A tyrosine on one of the target's helices was the landmark of this site, a largely hydrophobic surface edged with polar and charged side chains. The target was a DUF3243 domain-containing protein from Bacillota, and the binder was a 93-residue helical miniprotein. All the structures and binding outcomes described here were computed, and none was measured.

Target sequence: MLQFGQITTQIANWDNWKKFLGQAVEYANELGVPKERISALAQQAGDILASSVPTANPEQQTLKELWQVANEQEKQTLATLMTKLVSGR

Starting binder: HLVQFARNAAEVLIEFARKNPGKKRIQETLAKATDHLLLGFAAYAGAMSEGDQDEIVEVFADVIKEIANPNARKAAQKSLDEFKEFLRRFRAQ

Predicted structure:
Amino acid sequence: MLQFGQITTQIANWDNWKKFLGQAVEYANELGVPKERISALAQQAGDILASSVPTANPEQQTLKELWQVANEQEKQTLATLMTKLVSGR
Amino acid sequence: HLVQFARNAAEVLIEFARKNPGKKRIQETLAKATDHLLLGFAAYAGAMSEGDQDEIVEVFADVIKEIANPNARKAAQKSLDEFKEFLRRFRAQ
């Protein structure tokens, strides 16, 4: 269901954004995508969001600022932690 | 660029669609993942040019072509059609 107000509100709320990402991770797991590839996709997303997209809430802003100072290994760790946070895995 | 993420995600979806043509559950999950990703791109439509938005449509059209199960492909196509209508309304604002 694609409605402007519902979609925007979903992304602006940190808990809803985490749930949205969690469902994406769950579909990747159901497809059989290895955990390491899921984390790599999360890192790619982080690189793009941090460089190209305004943040929607203070929690995203903090994550973006961490991302901007992180080296490649630290970004990998942040991506892995985010994946665990949103999926419980 | 959000378009580059879409291409990267689509490569994964296409890979698993091709590897699992007879696996009905995986084919259904591909359709659900497509719908879910399109919802995400709709939420970020304001961060993309109209050209980028059109490229998202083409990227996911390519994913749908690779879905072997007819019911899953039809469900994914419905999601893409809804995304196109969303963009039409978004651009009209």
């Amino acid at each position: 269901m694609l409605q402007f107000g519902q979609i925007t509100t979903q992304i602006a709320n940190w808990d809803n954004w985490k749930k949205f990402l969690g469902q994406a991770v769950e579909y990747a797991n159901e497809l059989g995508v290895p955990k390491e590839r899921i984390s790599a996709l999360a890192q790619q997303a982080g690189d793009i969001l941090a460089s190209s997209v305004p943040t929607a809430n203070p929690e995203q802003q903090t994550l973006k600022e961490l991302w901007q100072v992180a080296n490649e290994q630290e970004k990998q760790t942040l991506a892995t932690l985010m994946t665990k946070l949103v999926s419980g895995r | 660029h959000l378009v580059q993420f879409a291409r990267n995600a689509a490569e994964v979806l296409i890979e698993f669609a091709r590897k699992n043509p007879g696996k009905k559950r995986i084919q259904e999950t591909l359709a659900k993942a497509t719908d879910h990703l399109l919802l995400g791109f709709a939420a970020y439509a304001g961060a993309m040019s109209e050209g980028d938005q059109d490229e998202i449509v083409e990227v996911f059209a390519d994913v749908i072509k690779e879905i072997a199960n007819p019911n899953a492909r039809k469900a994914a196509q419905k999601s893409l059609d809804e995304f196109k209508e969303f963009l039409r309304r978004f651009r009209a604002q």

That tyrosine, target Y27, lay against binder helix 2, while binder helix 1 ran past target R37, Q44 and I48, and helix 4 covered the target's N-terminal segment. Each variant was built on the current lead and compared with it, beginning with the starting binder.

There was reason to expect that H to S at position 36, in helix 2, made binding much weaker. The histidine had hydrogen-bonded to the backbone of target F20 and rested against F20, Q23, A24 and Y27. Serine bonded to Q23 instead and lost F20, and the binder shifted, drawing its A43 and Y44 off target I11. Serine was probably too short to anchor the helix.

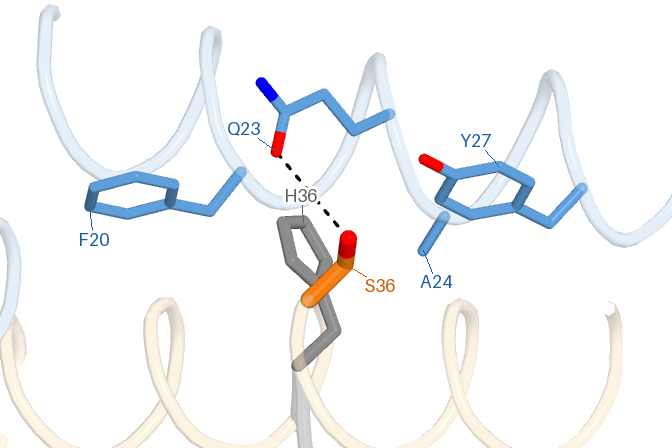
H to S at position 36 beside target F20, Q23, A24 and Y27, with the old side chain gray, the new one orange and target residues blue. These views use one predicted model apiece and draw its polar contacts as dashes; only those that persist from model to model count as bonds in the text.

Our model estimated that K to I at position 32, a turn earlier in the helix, greatly diminished binding. The lysine had lain against target Y27, but with isoleucine the binder could not be placed reliably. A stiff, β-branched side chain may have fitted poorly beside the ring.

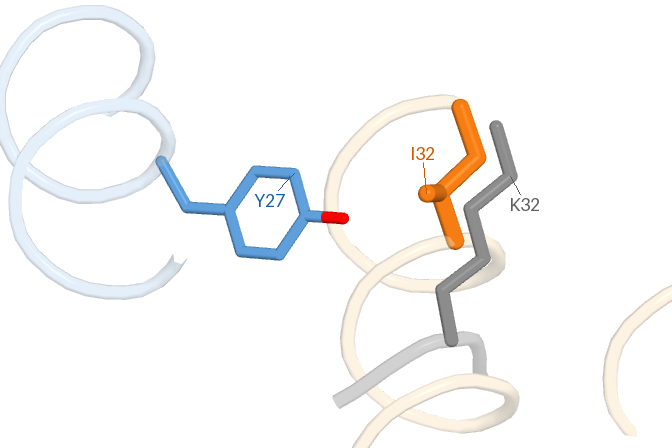
K to I at position 32, with target Y27.

Together, T to F at position 29, A to T at position 47 and E to I at position 82 were predicted to be strongly unfavorable. Binder T29, in helix 2, had touched target Y27 and L31 and hydrogen-bonded to E30. Binder A47, in a loop, had only grazed target V53, and E82, in helix 4, had no steady partner. No dependable complex emerged, and the blame could not be apportioned.

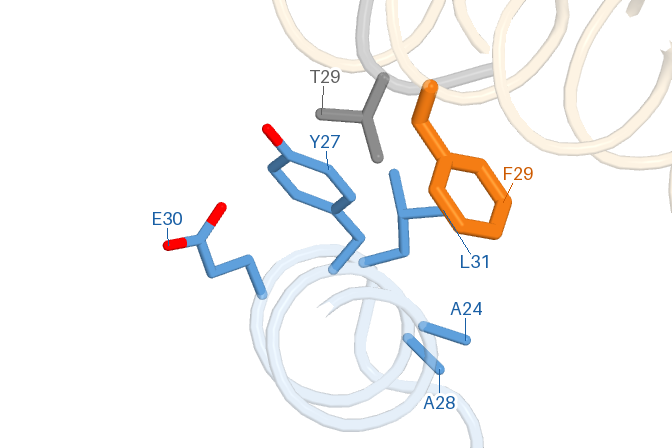
T to F at position 29, with target A24, Y27, A28, E30 and L31.

On its own, T to M at position 29 was expected to make binding much weaker. Again there was no trustworthy structure. Methionine and phenylalanine are both larger than threonine and lack its hydroxyl, which suggested that the spot beside target E30 suited a small hydrogen-bonding residue.

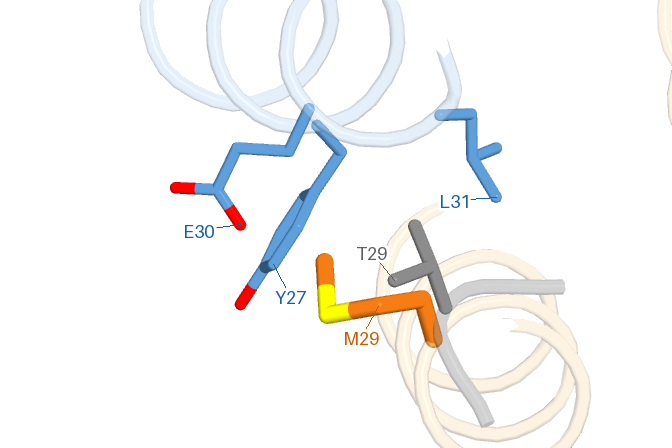
T to M at position 29, with target Y27, E30 and L31.

By the model's estimate, Y to M at position 44, late in helix 2, sharply diminished binding. The tyrosine had contacted target I11 and V53, whereas methionine kept V53 and exchanged I11 for W17. New contacts elsewhere, with target F4 and V33, did not compensate. The rigid ring probably filled this space better than a flexible chain.

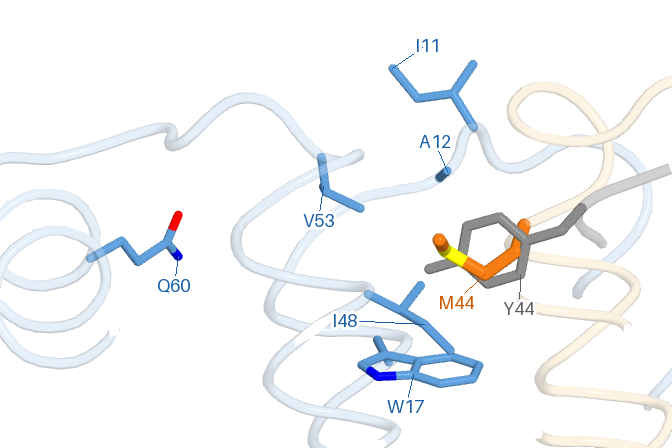
Y to M at position 44, with target I11, W17, I48 and V53.

For L to I at position 39, in helix 2, the prediction was favorable. Leucine had only brushed target M1, L2, I7 and F20, while isoleucine settled against F4, I7 and F20, and binder V12 picked up target V33. Closer packing in this hydrophobic cluster was the likely reason, and the variant became the current lead.

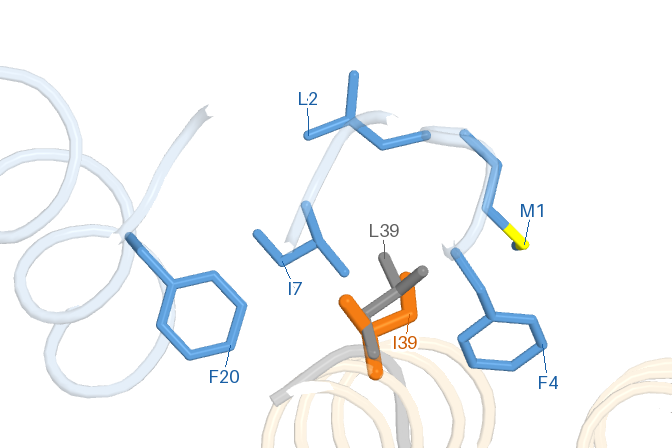
L to I at position 39, with target M1, L2, F4, I7 and F20.

There was reason to expect that L to R at position 2, at the start of helix 1, left binding far weaker. In the current lead this leucine rested on target I48, and with arginine the model found no convincing placement. A charged group was presumably costly on so nonpolar a patch.

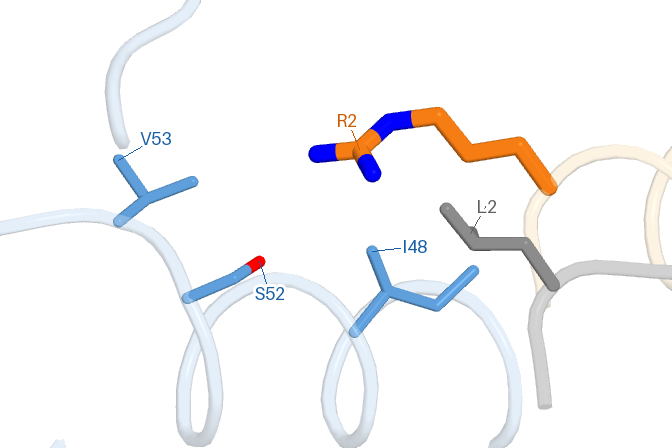
L to R at position 2, with target I48, S52 and V53.

Repeated on the current lead, K to I at position 32 was estimated to diminish binding severely. The lysine's contact with target Y27 again gave way to an uncertain complex, so binder I39 had not made this substitution tolerable.

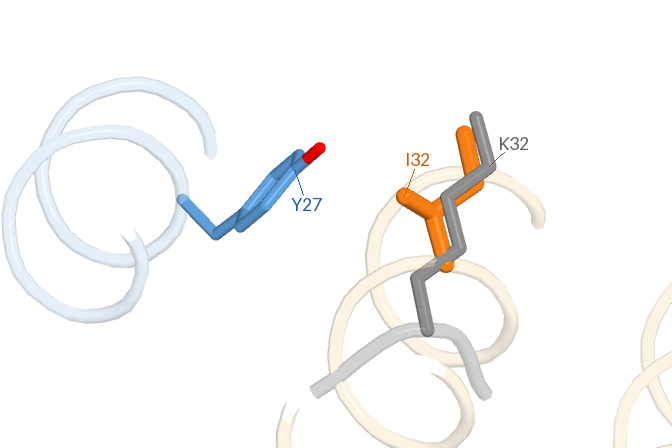
K to I at position 32, next to target Y27.

K to S at position 32 was computed to be unfavorable. Serine still reached target Y27, although binder Y44 lost target I11. The penalty was milder than with isoleucine, perhaps because serine fitted but offered the ring less surface than lysine did.

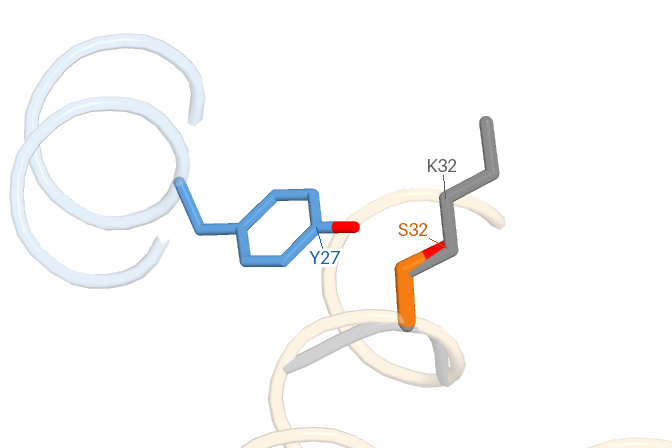
K to S at position 32, with target Y27.

Combining H to F at position 1, E to R at position 15 and I to L at position 26 was expected to weaken binding. The N-terminal phenylalanine gained target I48, but binder L26, in helix 2, only skimmed target L31, where isoleucine had made firm contact. In helix 1, the salt bridge to target R37 was replaced by two neighboring positive charges. That repulsion was a plausible culprit, though it was never tested alone.

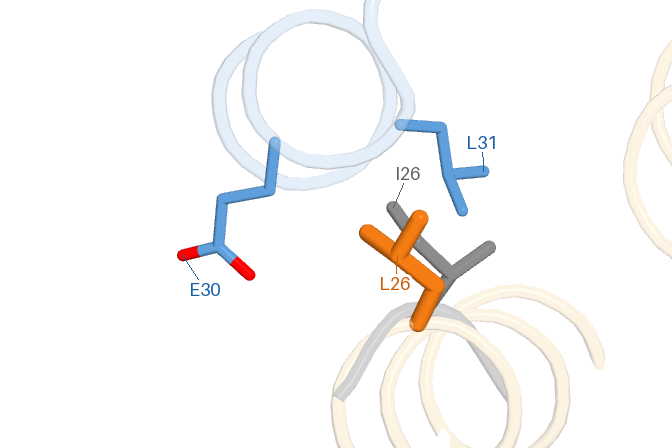
I to L at position 26, with target E30 and L31.

Our model estimated that E to F at position 82, in helix 4, hardly changed binding. The glutamate had just reached target F4, and the ring lay against M1, F4 and I7. Elsewhere, binder A47 gained target V53 while binder F5 lost target I48, so gains and losses may have cancelled. The substitution was not kept.

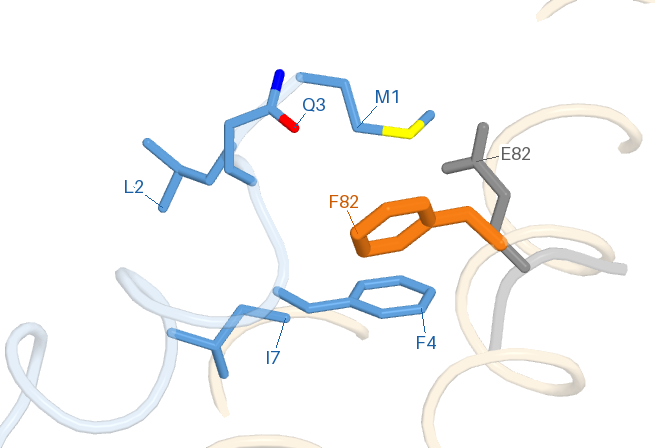
E to F at position 82, with target M1, L2, Q3, F4 and I7.

For N to Y at position 8, K to E at position 32 and F to V at position 83, the joint prediction was strongly unfavorable. Binder Y8, in helix 1, still touched target Q44 but lacked asparagine's hydrogen bond. Binder E32 stayed on target Y27, close to the like charge of E30, and V83, in helix 4, gave up the phenylalanine's contact with target F4. Contacts with target L31 and F20 also lapsed, as did a hydrogen bond from binder Y44 to target W17. Any of the three could have contributed.

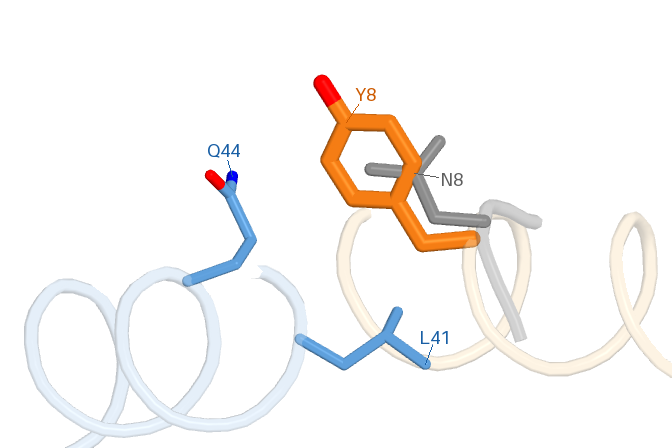
N to Y at position 8, with target L41 and Q44.

There was reason to expect that L to F at position 2 made binding stronger. Leucine had reached target I48, and the ring spanned both I48 and V53, apparently a better cover for the nonpolar patch where arginine had fared badly. Binder L38 also gained target F4, and binder A43 traded target I11 for a backbone hydrogen bond to T8. This became the current lead.

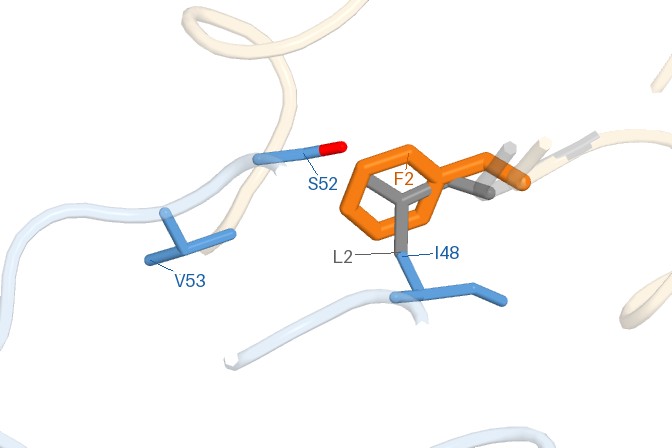
L to F at position 2, with target I48, S52 and V53.

The model estimated that H to F at position 36 diminished binding. Phenylalanine kept the contacts with target F20, Q23, A24 and Y27 but could not hydrogen-bond to the F20 backbone. Taken with the larger penalty for serine, this suggested that both the ring and its polar nitrogen mattered.

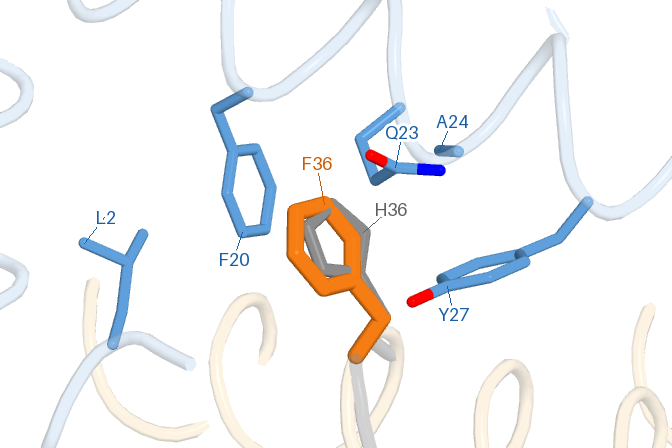
H to F at position 36, with target F20, Q23, A24 and Y27.

F to V at position 16, in helix 1, had essentially no predicted effect. The ring had covered target L31, G32 and V33, and valine kept only L31. Binder V12 gained target R37 as binder I26 lost target L31. The extra bulk seemed dispensable, but the current lead stood.

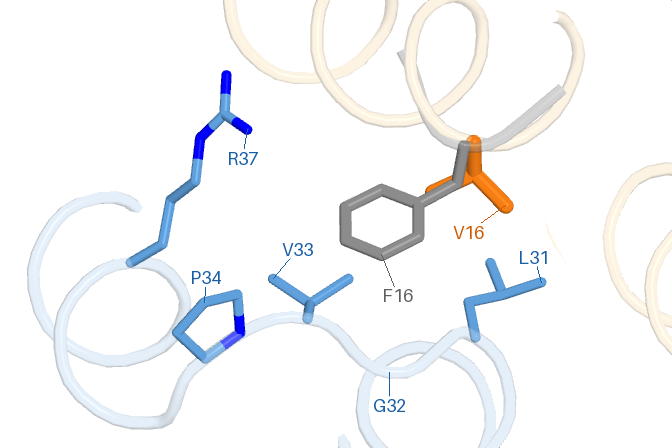
F to V at position 16, with target L31, G32, V33 and R37.

Made together, F to V at position 16, I to L at position 39 and G to H at position 46 were expected to strengthen binding. Valine again held only target L31. The restored leucine kept isoleucine's contacts with target F4, I7 and F20 and added L2 and Q3. Binder H46, in a loop, lightly met target T8, V53 and P54, where glycine had made no steady contact. Valine alone had been neutral and leucine had earlier trailed isoleucine, so context may have mattered, and no single substitution could be credited. All three were carried forward.

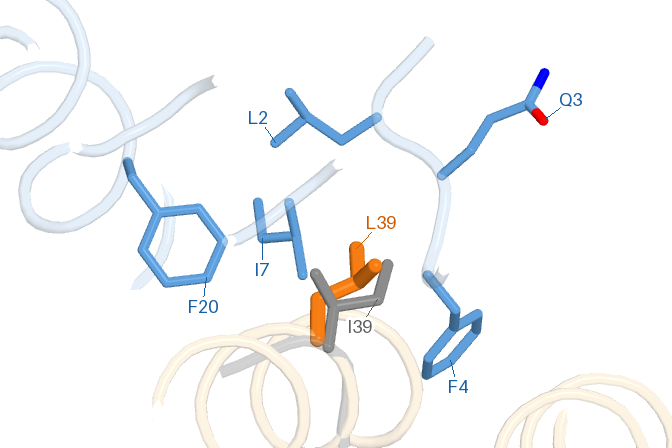
I to L at position 39, with target L2, Q3, F4, I7 and F20.

The model estimated that H to L at position 1, H to S at position 36 and L to N at position 39 together greatly diminished binding. The new leucine gained target I48, but binder S36 lost the backbone hydrogen bond and retained only target Y27. Binder N39 brought an amide into the hydrophobic cluster and held only target F4 and I7. The serine had been damaging alone, so asparagine's share remained unclear.

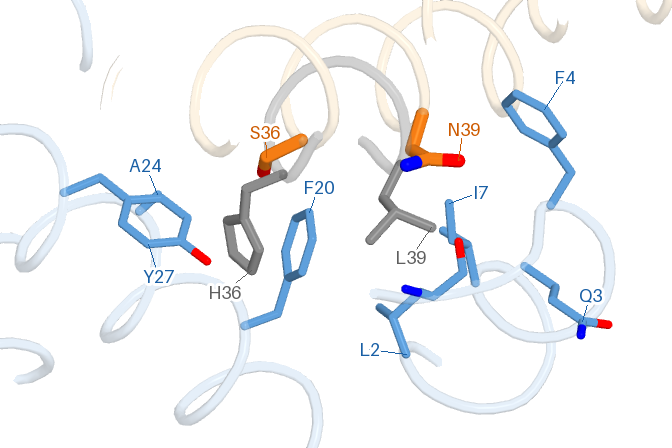
L to N at position 39 and H to S at position 36, with target F4, I7, F20, A24 and Y27.

F to L at position 5, K to S at position 23 and L to K at position 39 had no appreciable net effect in the prediction. Binder L5, in helix 1, kept target Q44, A45 and I48 but lost L41, and loop position 23 had no steady contact either way. Binder K39 lay along target L2, F4 and F20 and hydrogen-bonded to the L2 backbone, its methylenes perhaps standing in for leucine. None of these was retained.

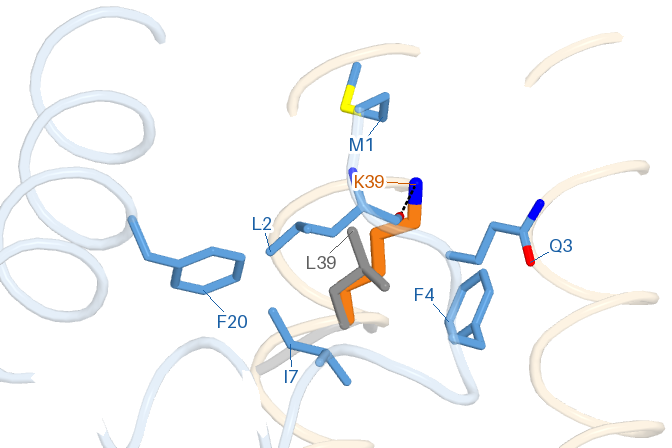
L to K at position 39, with target L2, Q3, F4, I7 and F20.

There was reason to expect that K to D at position 32 made binding neither stronger nor weaker, and the lysine stayed. Aspartate also rested against target Y27, so a positive charge seemed unnecessary, at least in this lead. The contacts did not explain why it fared better than serine.

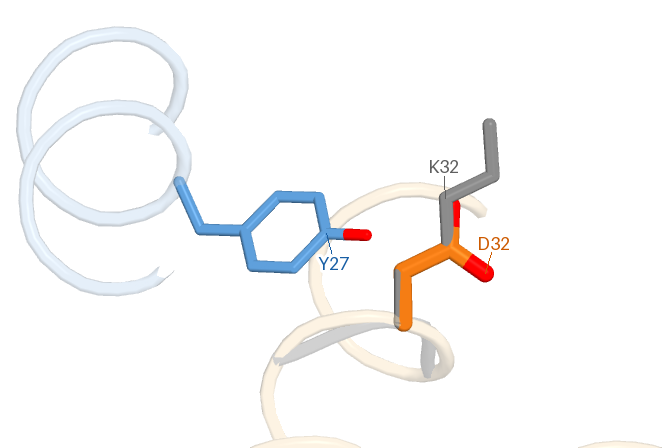
K to D at position 32, with target Y27.

The best design overall was therefore the lead carrying L to F at position 2, F to V at position 16 and G to H at position 46, with leucine back at position 39. It was predicted to bind far better than the starting binder, through a confidently modelled interface.

Final binder: HFVQFARNAAEVLIEVARKNPGKKRIQETLAKATDHLLLGFAAYAHAMSEGDQDEIVEVFADVIKEIANPNARKAAQKSLDEFKEFLRRFRAQ

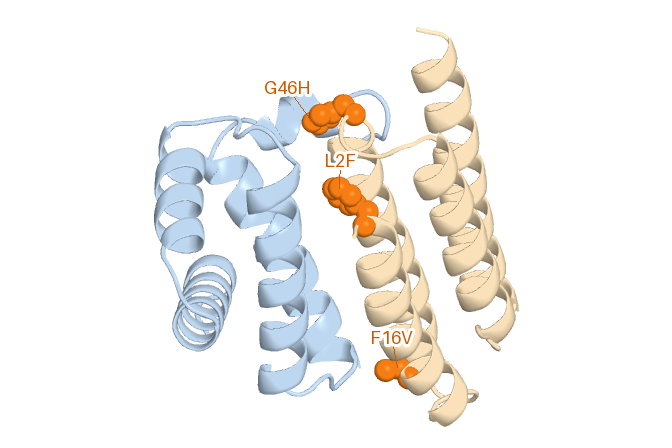
The whole final complex, with the target pale blue, the binder pale orange and the side chains that differ from the start as orange spheres.

The predictions favored a binder that covered the target's hydrophobic patches and held a few well-placed polar contacts. In helix 2, that meant histidine at position 36 to reach the target F20 backbone, a small hydrogen-bonding threonine at 29 beside target E30, and tyrosine at 44 against target W17, L49 and V53. Position 39 suited an aliphatic stretch against target F4 and F20, from leucine, isoleucine or, in one combination, lysine. Position 32 accepted lysine or aspartate on target Y27.

In helix 1, the predictions favored phenylalanine at position 2 over target I48 and V53, with nonpolar residues at 5, 12 and 16. The best design also kept binder N8 on target Q44, binder E15 on target R37, and the helix 4 rings F83 and F86 on target F4, although none of these was tested singly. The changes to avoid were arginine at position 2, bulk at 29, isoleucine or serine at 32, serine or phenylalanine at 36, methionine at 44 and, less certainly, a positive charge facing target R37.